The starting design is a nanobody directed at ApaG, a Co2+/Mg2+ efflux protein from Bacteroidota. Nothing here is measured: every structure and outcome is a prediction.

Target sequence: MKLARQISSIQVSAKVEYLFAQSIPDQHQFVFKYTISIFNGSLEYITIWSREWTITDAVGKTLFVKGAGIVGQTPCIAPGSTHTYSSFCNFSTEWGRMRGCYWATDASGASVKIDIPAFLLHSVALLN

Starting design: EVQLVESGGGLVQAGGSLRLSCVASGINVATEALAWYRQPPGNERDWVATIFGNRAKYADSVKGRFTVSRDNAKNTLYLQMNSLEPEDTATYYCWDMLNDIWGQGTLVTVSS

Predicted starting complex, target first:
């Protein structure tokens, strides 16, 4: 739908924490905190104005989320800088996956799409 | 590059058993969240079973009859199907949840 350039010099990473105290497994409620870091490796300022998420649980059910901003903000990330934020996601299963993209503009006002690589969210103890 | 290759499908009589295999490359079966889906002729793809760590989940229609497992040394995911019914006729696919990669499928036909 939107015409936007891809910028490979922007790197997105995620860290996930299972929130045991906020989860109610008997009611199929599993709460996770995810922390996203967006590194701007380009030579210009990048302003993020919206996000899209595709969220899939362990039984294959998928939810699509689109929204303005990131946690109520439209961050402008300087060259060489990293923007970090946290948010929460509820799953009906003990594990699931999130992936998506941000929509941004570069210094010239051109549209930029920033991919969010898939990351797993889980409360499952893995054998060592 | 992640690849999944299913095998073991075929024609089997109702009440019979069959074991499907999904050989993986580019991922470690021991640590990935993996699933089996099936697509009956003319229908949408249905979830069958999912395995992650030491936990497995099963669709109600297959509980007690199907078992998902893996052989880490062979990097292979299995689906053991017992007490097969004609309604189990479908193309069976394995799926890597993180990478969103599907195998090519293997056809299972259960005759009455």

Numbering runs sequentially along each chain, without an antibody scheme. The binder sits on strands and loops around the target's Trp95, which is touched by binder Thr50, Phe52, Arg55 and Lys57 from CDR2 and Met97 from CDR3. Phe52 also covers target Leu120, His122, Val124 and Leu126, while binder Leu98 rests on target Ala118 and Phe119. Salt bridges link binder Arg55 and Lys57 to target Glu94, and binder Asp100 to target Arg97.

Each trial swaps binder residues in the working design, meaning the best so far, and is compared with it.

## Trial 1: I51L, F52E, G53P, D100S

The predicted affinity of the variant with I51L, F52E, G53P and D100S comes out far behind the start, with no reliable pose. Glutamate puts charge where Phe52 covers a largely nonpolar patch, and serine cannot keep Asp100's salt bridge to target Arg97. Either could hurt, but the four swaps are not separated.

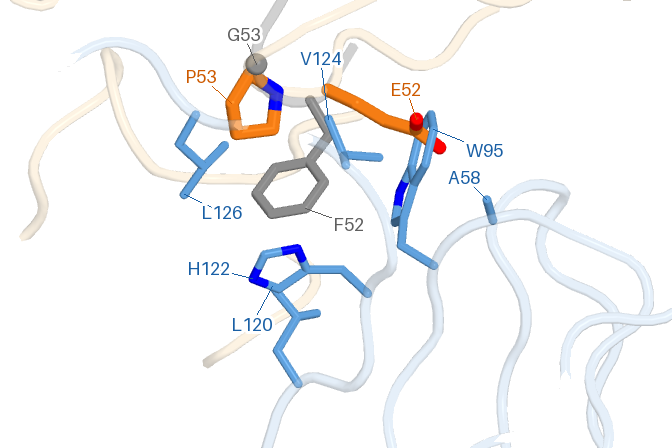
F52E and G53P laid onto the earlier pose near target Trp95, Leu120 and Leu126, with old side chains gray, new ones orange and target residues blue. Only one of the repeated predictions is pictured each time, with dashes for its possible hydrogen bonds; the discussion ignores those that don't recur across predictions.

## Trial 2: T50Y

When T50Y is applied, contact with the target should weaken sharply. Thr50 hydrogen-bonds to the backbone of target Ala58 and lies against target Trp95. The variant has no dependable placement, probably because a bulky ring cannot fit where threonine does.

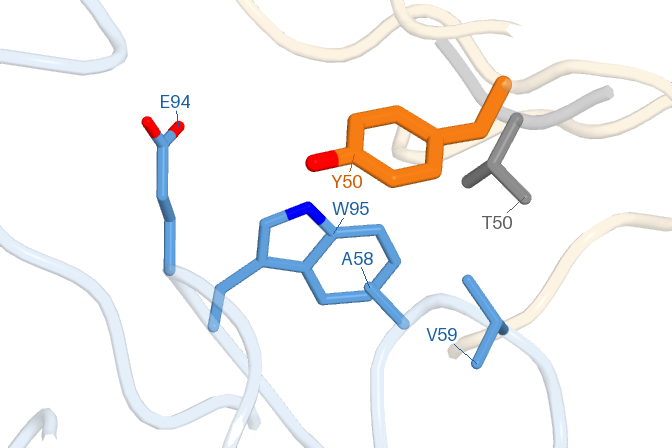
T50Y beside target Ala58, Val59 and Trp95.

## Trial 3: A33T

Computed against the working design, A33T is strongly negative for binding. Ala33, in CDR1, only grazes target Trp95 and Leu120, yet threonine leaves the pose uncertain. A side chain that branches next to the backbone may crowd this spot.

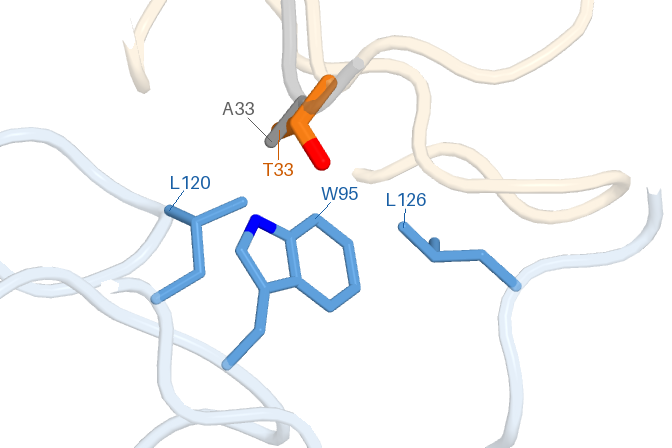
A33T near target Trp95, Leu120 and Leu126.

## Trial 4: K57H

The predicted affinity of the K57H variant comes out ahead. Lysine touches target Ala58 and Trp95 and forms a salt bridge with Glu94; histidine lies against target Val59, Glu94 and Trp95 and hydrogen-bonds to Glu94. Its compact polar ring may suit this mixed surface, although binder Asp100 loses its packing against target Arg97. K57H joins the working design.

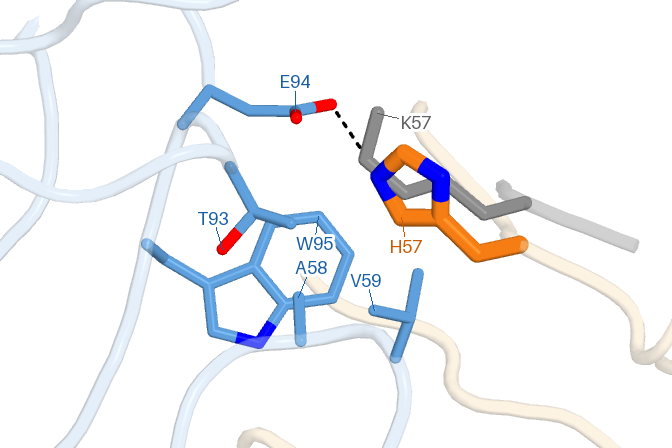
K57H with target Val59, Glu94 and Trp95.

## Trial 5: R55M

With R55M applied, binding is expected to weaken. Methionine touches target Glu94 and Trp95 but gives up arginine's salt bridge to Glu94 and its reach to target Leu126. Binder Met97 also leaves target Leu120. The lost charge pairing is a likely cause.

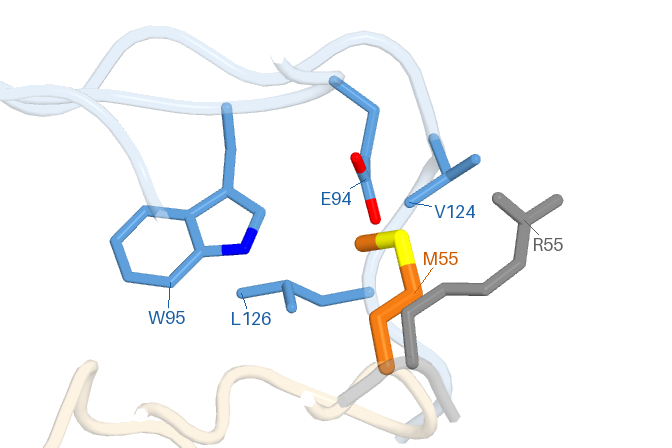
R55M near target Glu94, Trp95 and Leu126.

## Trial 6: R55K

The computed outcome of R55K is roughly flat for binding. Lysine also loses target Leu126, and binder Met97 slips off target Thr56, but the salt bridge to target Glu94 survives. This suggests that charge matters more here than reach. The working design keeps Arg55.

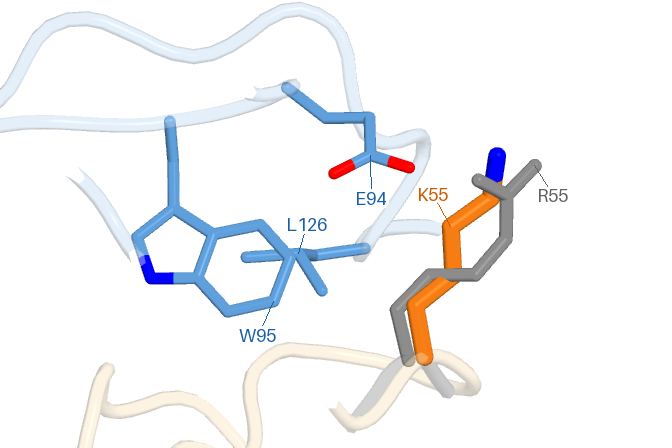
R55K near target Glu94, Trp95 and Leu126.

## Trial 7: A33P, R55M, M97F, N99R

With A33P, R55M, M97F and N99R together, modelled affinity comes out ahead. Phe97 keeps methionine's contacts, including the backbone hydrogen bond to target Arg97, and adds target Ala58 and Gly96. Pro33 touches target Trp95 as well as Leu120. Binder position 99 makes no steady contact before or after.

The salt bridges from binder positions 55 and 100 are lost. Since R55M alone is unfavorable, fuller nonpolar packing plausibly outweighs that cost, though no single swap can be credited. All four are carried forward.

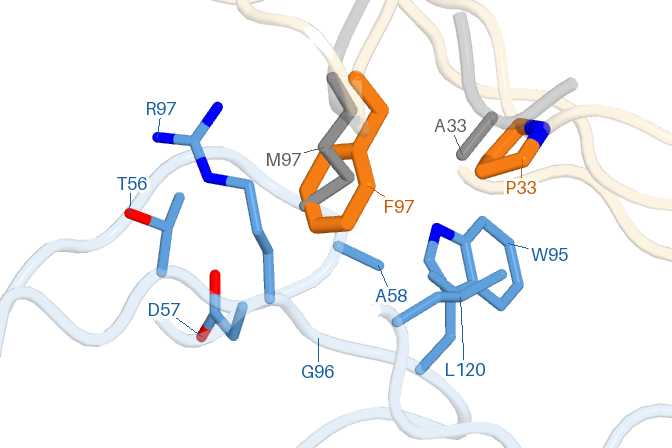
M97F and A33P against target Ala58, Trp95, Gly96 and Leu120.

## Trial 8: F97K, L98Y

When F97K and L98Y are applied, contact should weaken greatly. No trustworthy pose emerges. Lysine would bring charge into Phe97's seat beside target Arg97, and tyrosine may be too large for Leu98's place on target Ala118, Phe119 and Leu120.

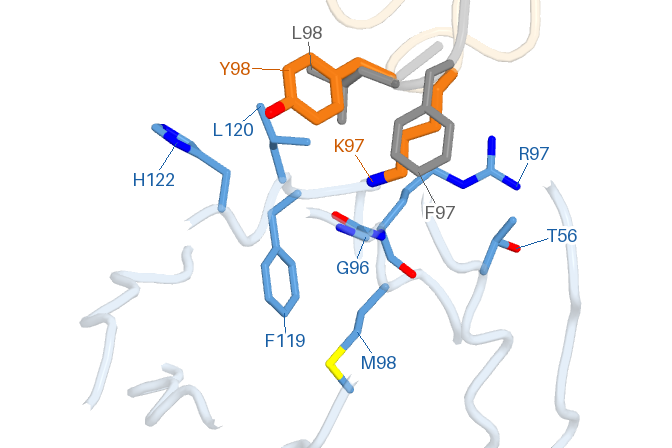
F97K and L98Y laid onto the earlier pose near target Arg97, Phe119 and Leu120.

## Trial 9: P33R, I51L, F52M, F97L

Computed together, P33R, I51L, F52M and F97L are strongly negative for binding. Three of the replaced residues share target Trp95 and Leu120, and the variant cannot be placed reliably. A long, charged arginine at 33 is one suspect, and the loss of the ring at 97 another.

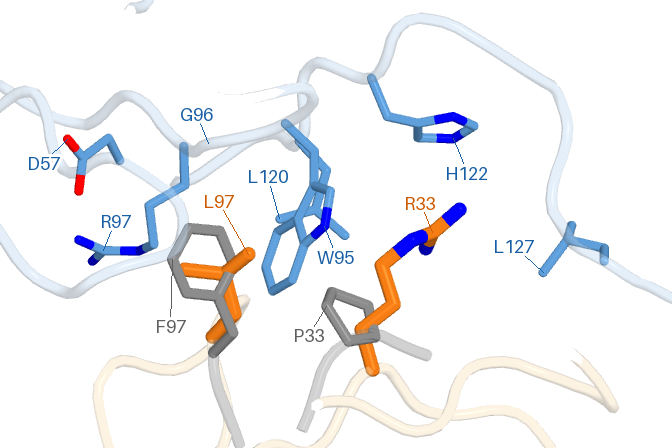
F97L and P33R near target Trp95, Arg97 and Leu120.

## Trial 10: P33I, F52I

The predicted affinity of the P33I and F52I variant falls far behind. Both original residues lie on target Trp95 and Leu120, and without them the pose is unresolved. The swaps stay nonpolar, so shape is the likelier problem.

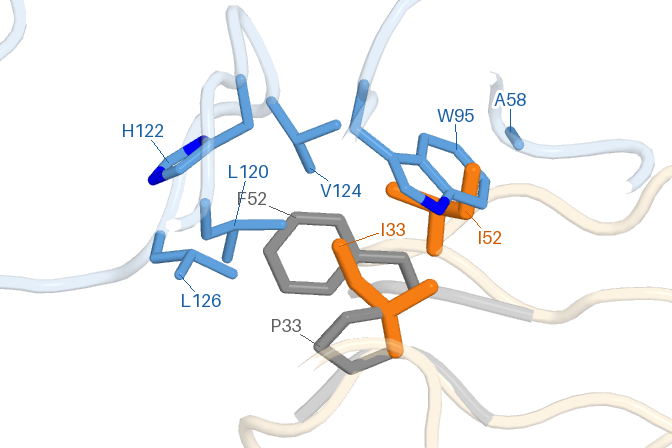
F52I and P33I laid onto the earlier pose near target Trp95, Leu120 and His122.

## Trial 11: F97Q

With F97Q, binding is expected to weaken severely. Glutamine hydrogen-bonds to target Trp95 and the backbones of target Thr56 and Asp57, but the ring's broad packing disappears. Binder Thr50 and Phe52 lose target Ala58 and Val124 respectively, while contacts appear at target Leu126 and Leu127. The new hydrogen bonds apparently cannot repay the lost nonpolar burial.

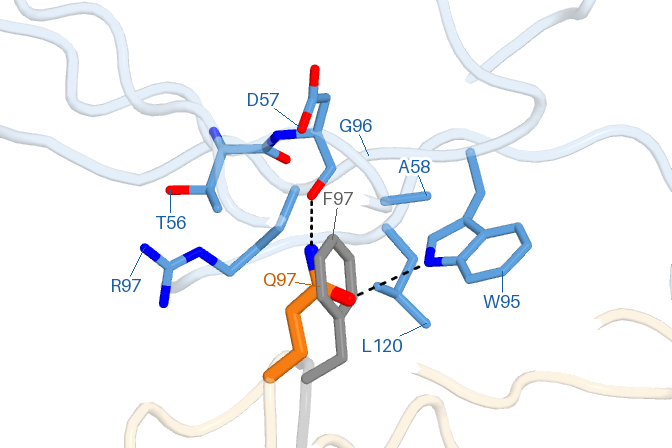
F97Q among target Thr56, Asp57, Trp95 and Arg97.

## Trial 12: E32D, P33V, M55R, H57L

The computed outcome of E32D, P33V, M55R and H57L is strongly negative for binding. Arg55 regains its salt bridge to target Glu94, but Leu57 loses histidine's hydrogen bond to that residue and its contact with target Val59. Binder Thr50 also leaves target Ala58. Val33 keeps proline's partners, and position 32 has no steady contact. The visible losses point toward Leu57, though branching at 33 could also contribute.

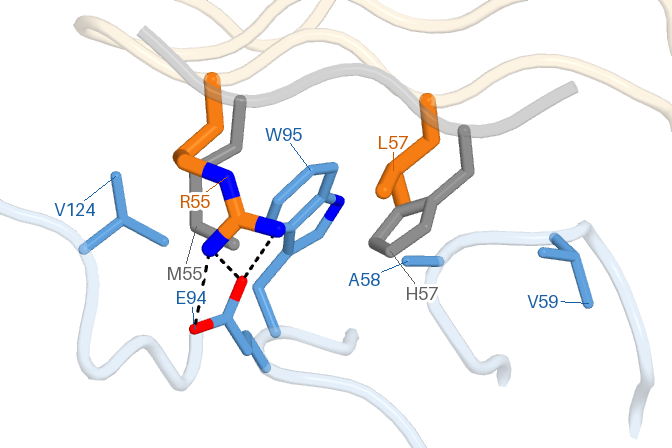
M55R and H57L near target Val59, Glu94 and Trp95.

## Trial 13: T50V, G53P

The modelled affinity of the T50V and G53P variant comes out far behind. Valine, lacking threonine's hydroxyl, keeps target Trp95 but loses Ala58. Gly53 skims target Val124 and Leu126, whereas proline meets Leu127, and binder Phe52 comes off Val124. The missing hydroxyl or a stiffened CDR2 could be responsible.

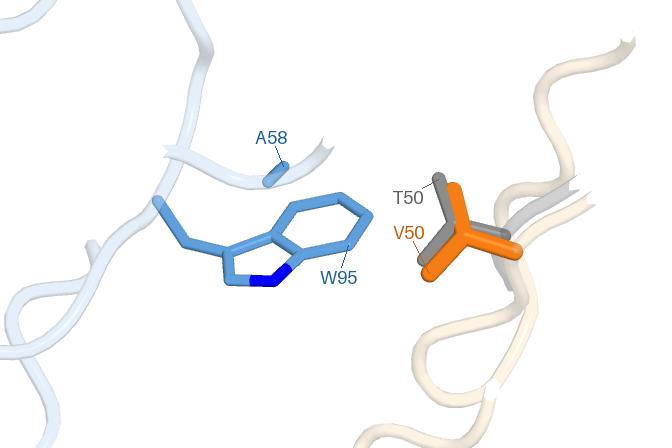
T50V beside target Ala58 and Trp95.

## Trial 14: M55R, H57L, F97W, R99N

When M55R, H57L, F97W and R99N are applied, contact should weaken drastically. There is no credible pose to inspect. Tryptophan may overfill Phe97's site, and leucine cannot hydrogen-bond to target Glu94 as His57 does.

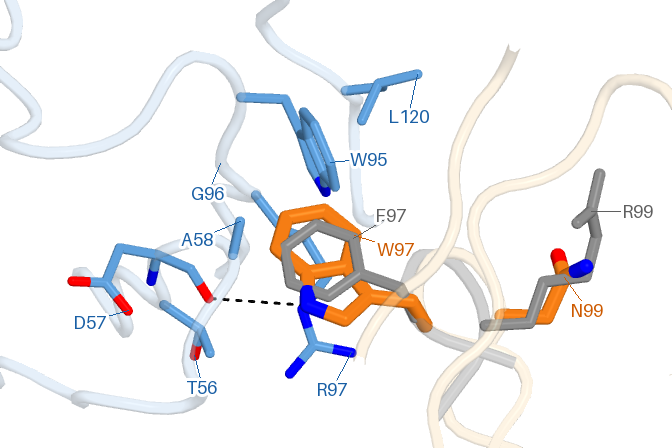
F97W and R99N with target Thr56, Trp95 and Arg97.

## Trial 15: P33V, W95F, F97P, L98K

Computed as a set, P33V, W95F, F97P and L98K are strongly negative for binding, and the pose is uncertain. The binder's own Trp95 normally leans on target Arg97. Proline at 97 removes both the aromatic ring and a backbone hydrogen-bond donor, while Lys98 brings charge to a nonpolar patch. Several disruptions probably add up.

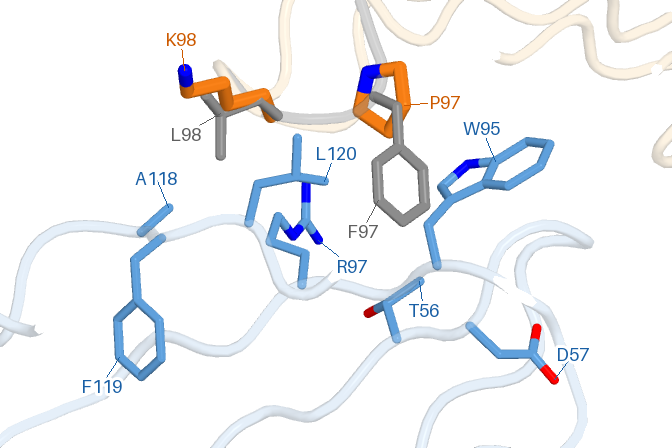
F97P and L98K laid onto the earlier pose near target Arg97, Ala118 and Phe119.

## Trial 16: F52M, H57K

The predicted affinity of the F52M and H57K variant comes out ahead. Met52 keeps target Trp95, His122, Val124 and Leu126, giving up Leu120. Lys57 leaves target Trp95, touches Ala58, Val59 and Thr93, and replaces the hydrogen bond to Glu94 with a salt bridge. With position 55 now neutral, a charge at 57 may be worth more than in trial 4, though neither swap is tested alone here. Both enter the working design.

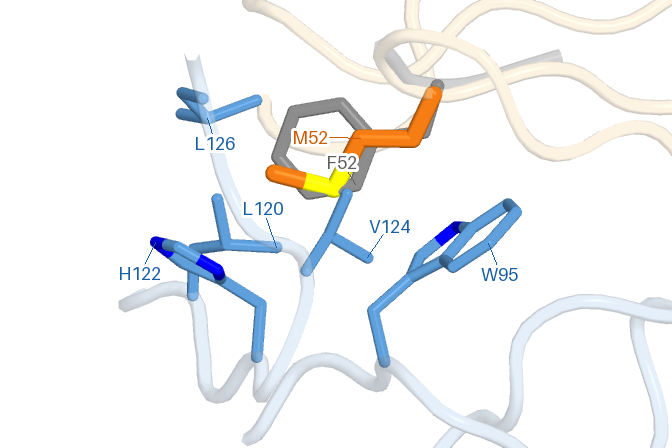
F52M against target Trp95, His122, Val124 and Leu126.

## Trial 17: T50L, M55Y

With T50L and M55Y applied, binding is expected to weaken greatly. Leu50 still touches target Ala58 and Trp95 but loses the hydrogen bond to Ala58's backbone, and binder Lys57 leaves target Thr93. Tyr55 adds a hydrogen bond to target Glu94 and contact with Val124, and binder Tyr37 bonds to the backbone of target Val59. Losing threonine may outweigh these gains, although the bulk of Tyr55 could also be at fault.

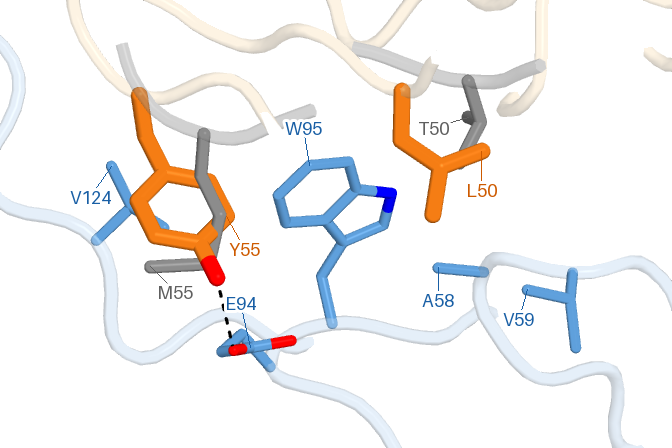
M55Y and T50L near target Ala58, Glu94 and Trp95.

## The resulting design

The best design comes from trial 16 and is predicted to bind far better than the start. It carries A33P, F52M, R55M, M97F and N99R, with position 57 back at lysine.

Final sequence: EVQLVESGGGLVQAGGSLRLSCVASGINVATEPLAWYRQPPGNERDWVATIMGNMAKYADSVKGRFTVSRDNAKNTLYLQMNSLEPEDTATYYCWDFLRDIWGQGTLVTVSS

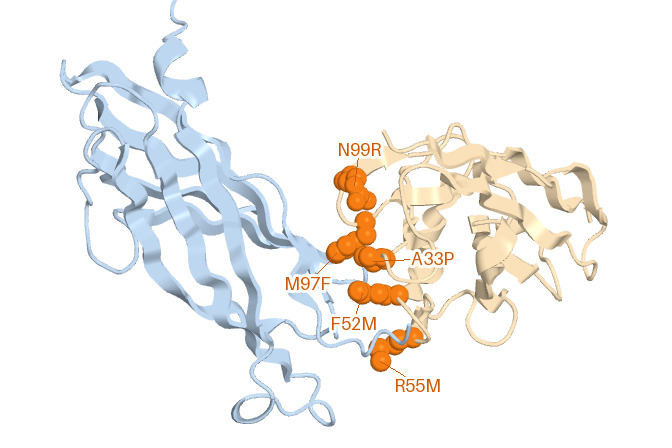
The whole final complex, with the target pale blue, the binder pale orange and side chains that differ from the start as orange spheres.

## What this target wants

The predictions favor close nonpolar packing around target Trp95 and Leu120. Binder position 97 does best with phenylalanine, which spreads from target Thr56 to Leu120 and keeps a backbone hydrogen bond to target Arg97. Around it, the favored designs have proline at 33, leucine at 98, and methionine or phenylalanine at 52 covering target His122, Val124 and Leu126.

They also keep polar anchors: a small Thr50 that can hydrogen-bond to the backbone of target Ala58, and a partner for target Glu94. That partner can be lysine or histidine at 57, depending on its neighbors, and a positive charge at 55 helps when tested alone.

The clearest things to avoid are glutamine at 97, tyrosine at 50 and threonine at 33, each very costly in prediction by itself. Combined swaps argue less directly against charge at 33, 52, 97 or 98, proline at 53, leucine at 57 and loss of the hydroxyl at 50. Extra hydrogen bonds do not appear to make up for lost packing at the center of this site.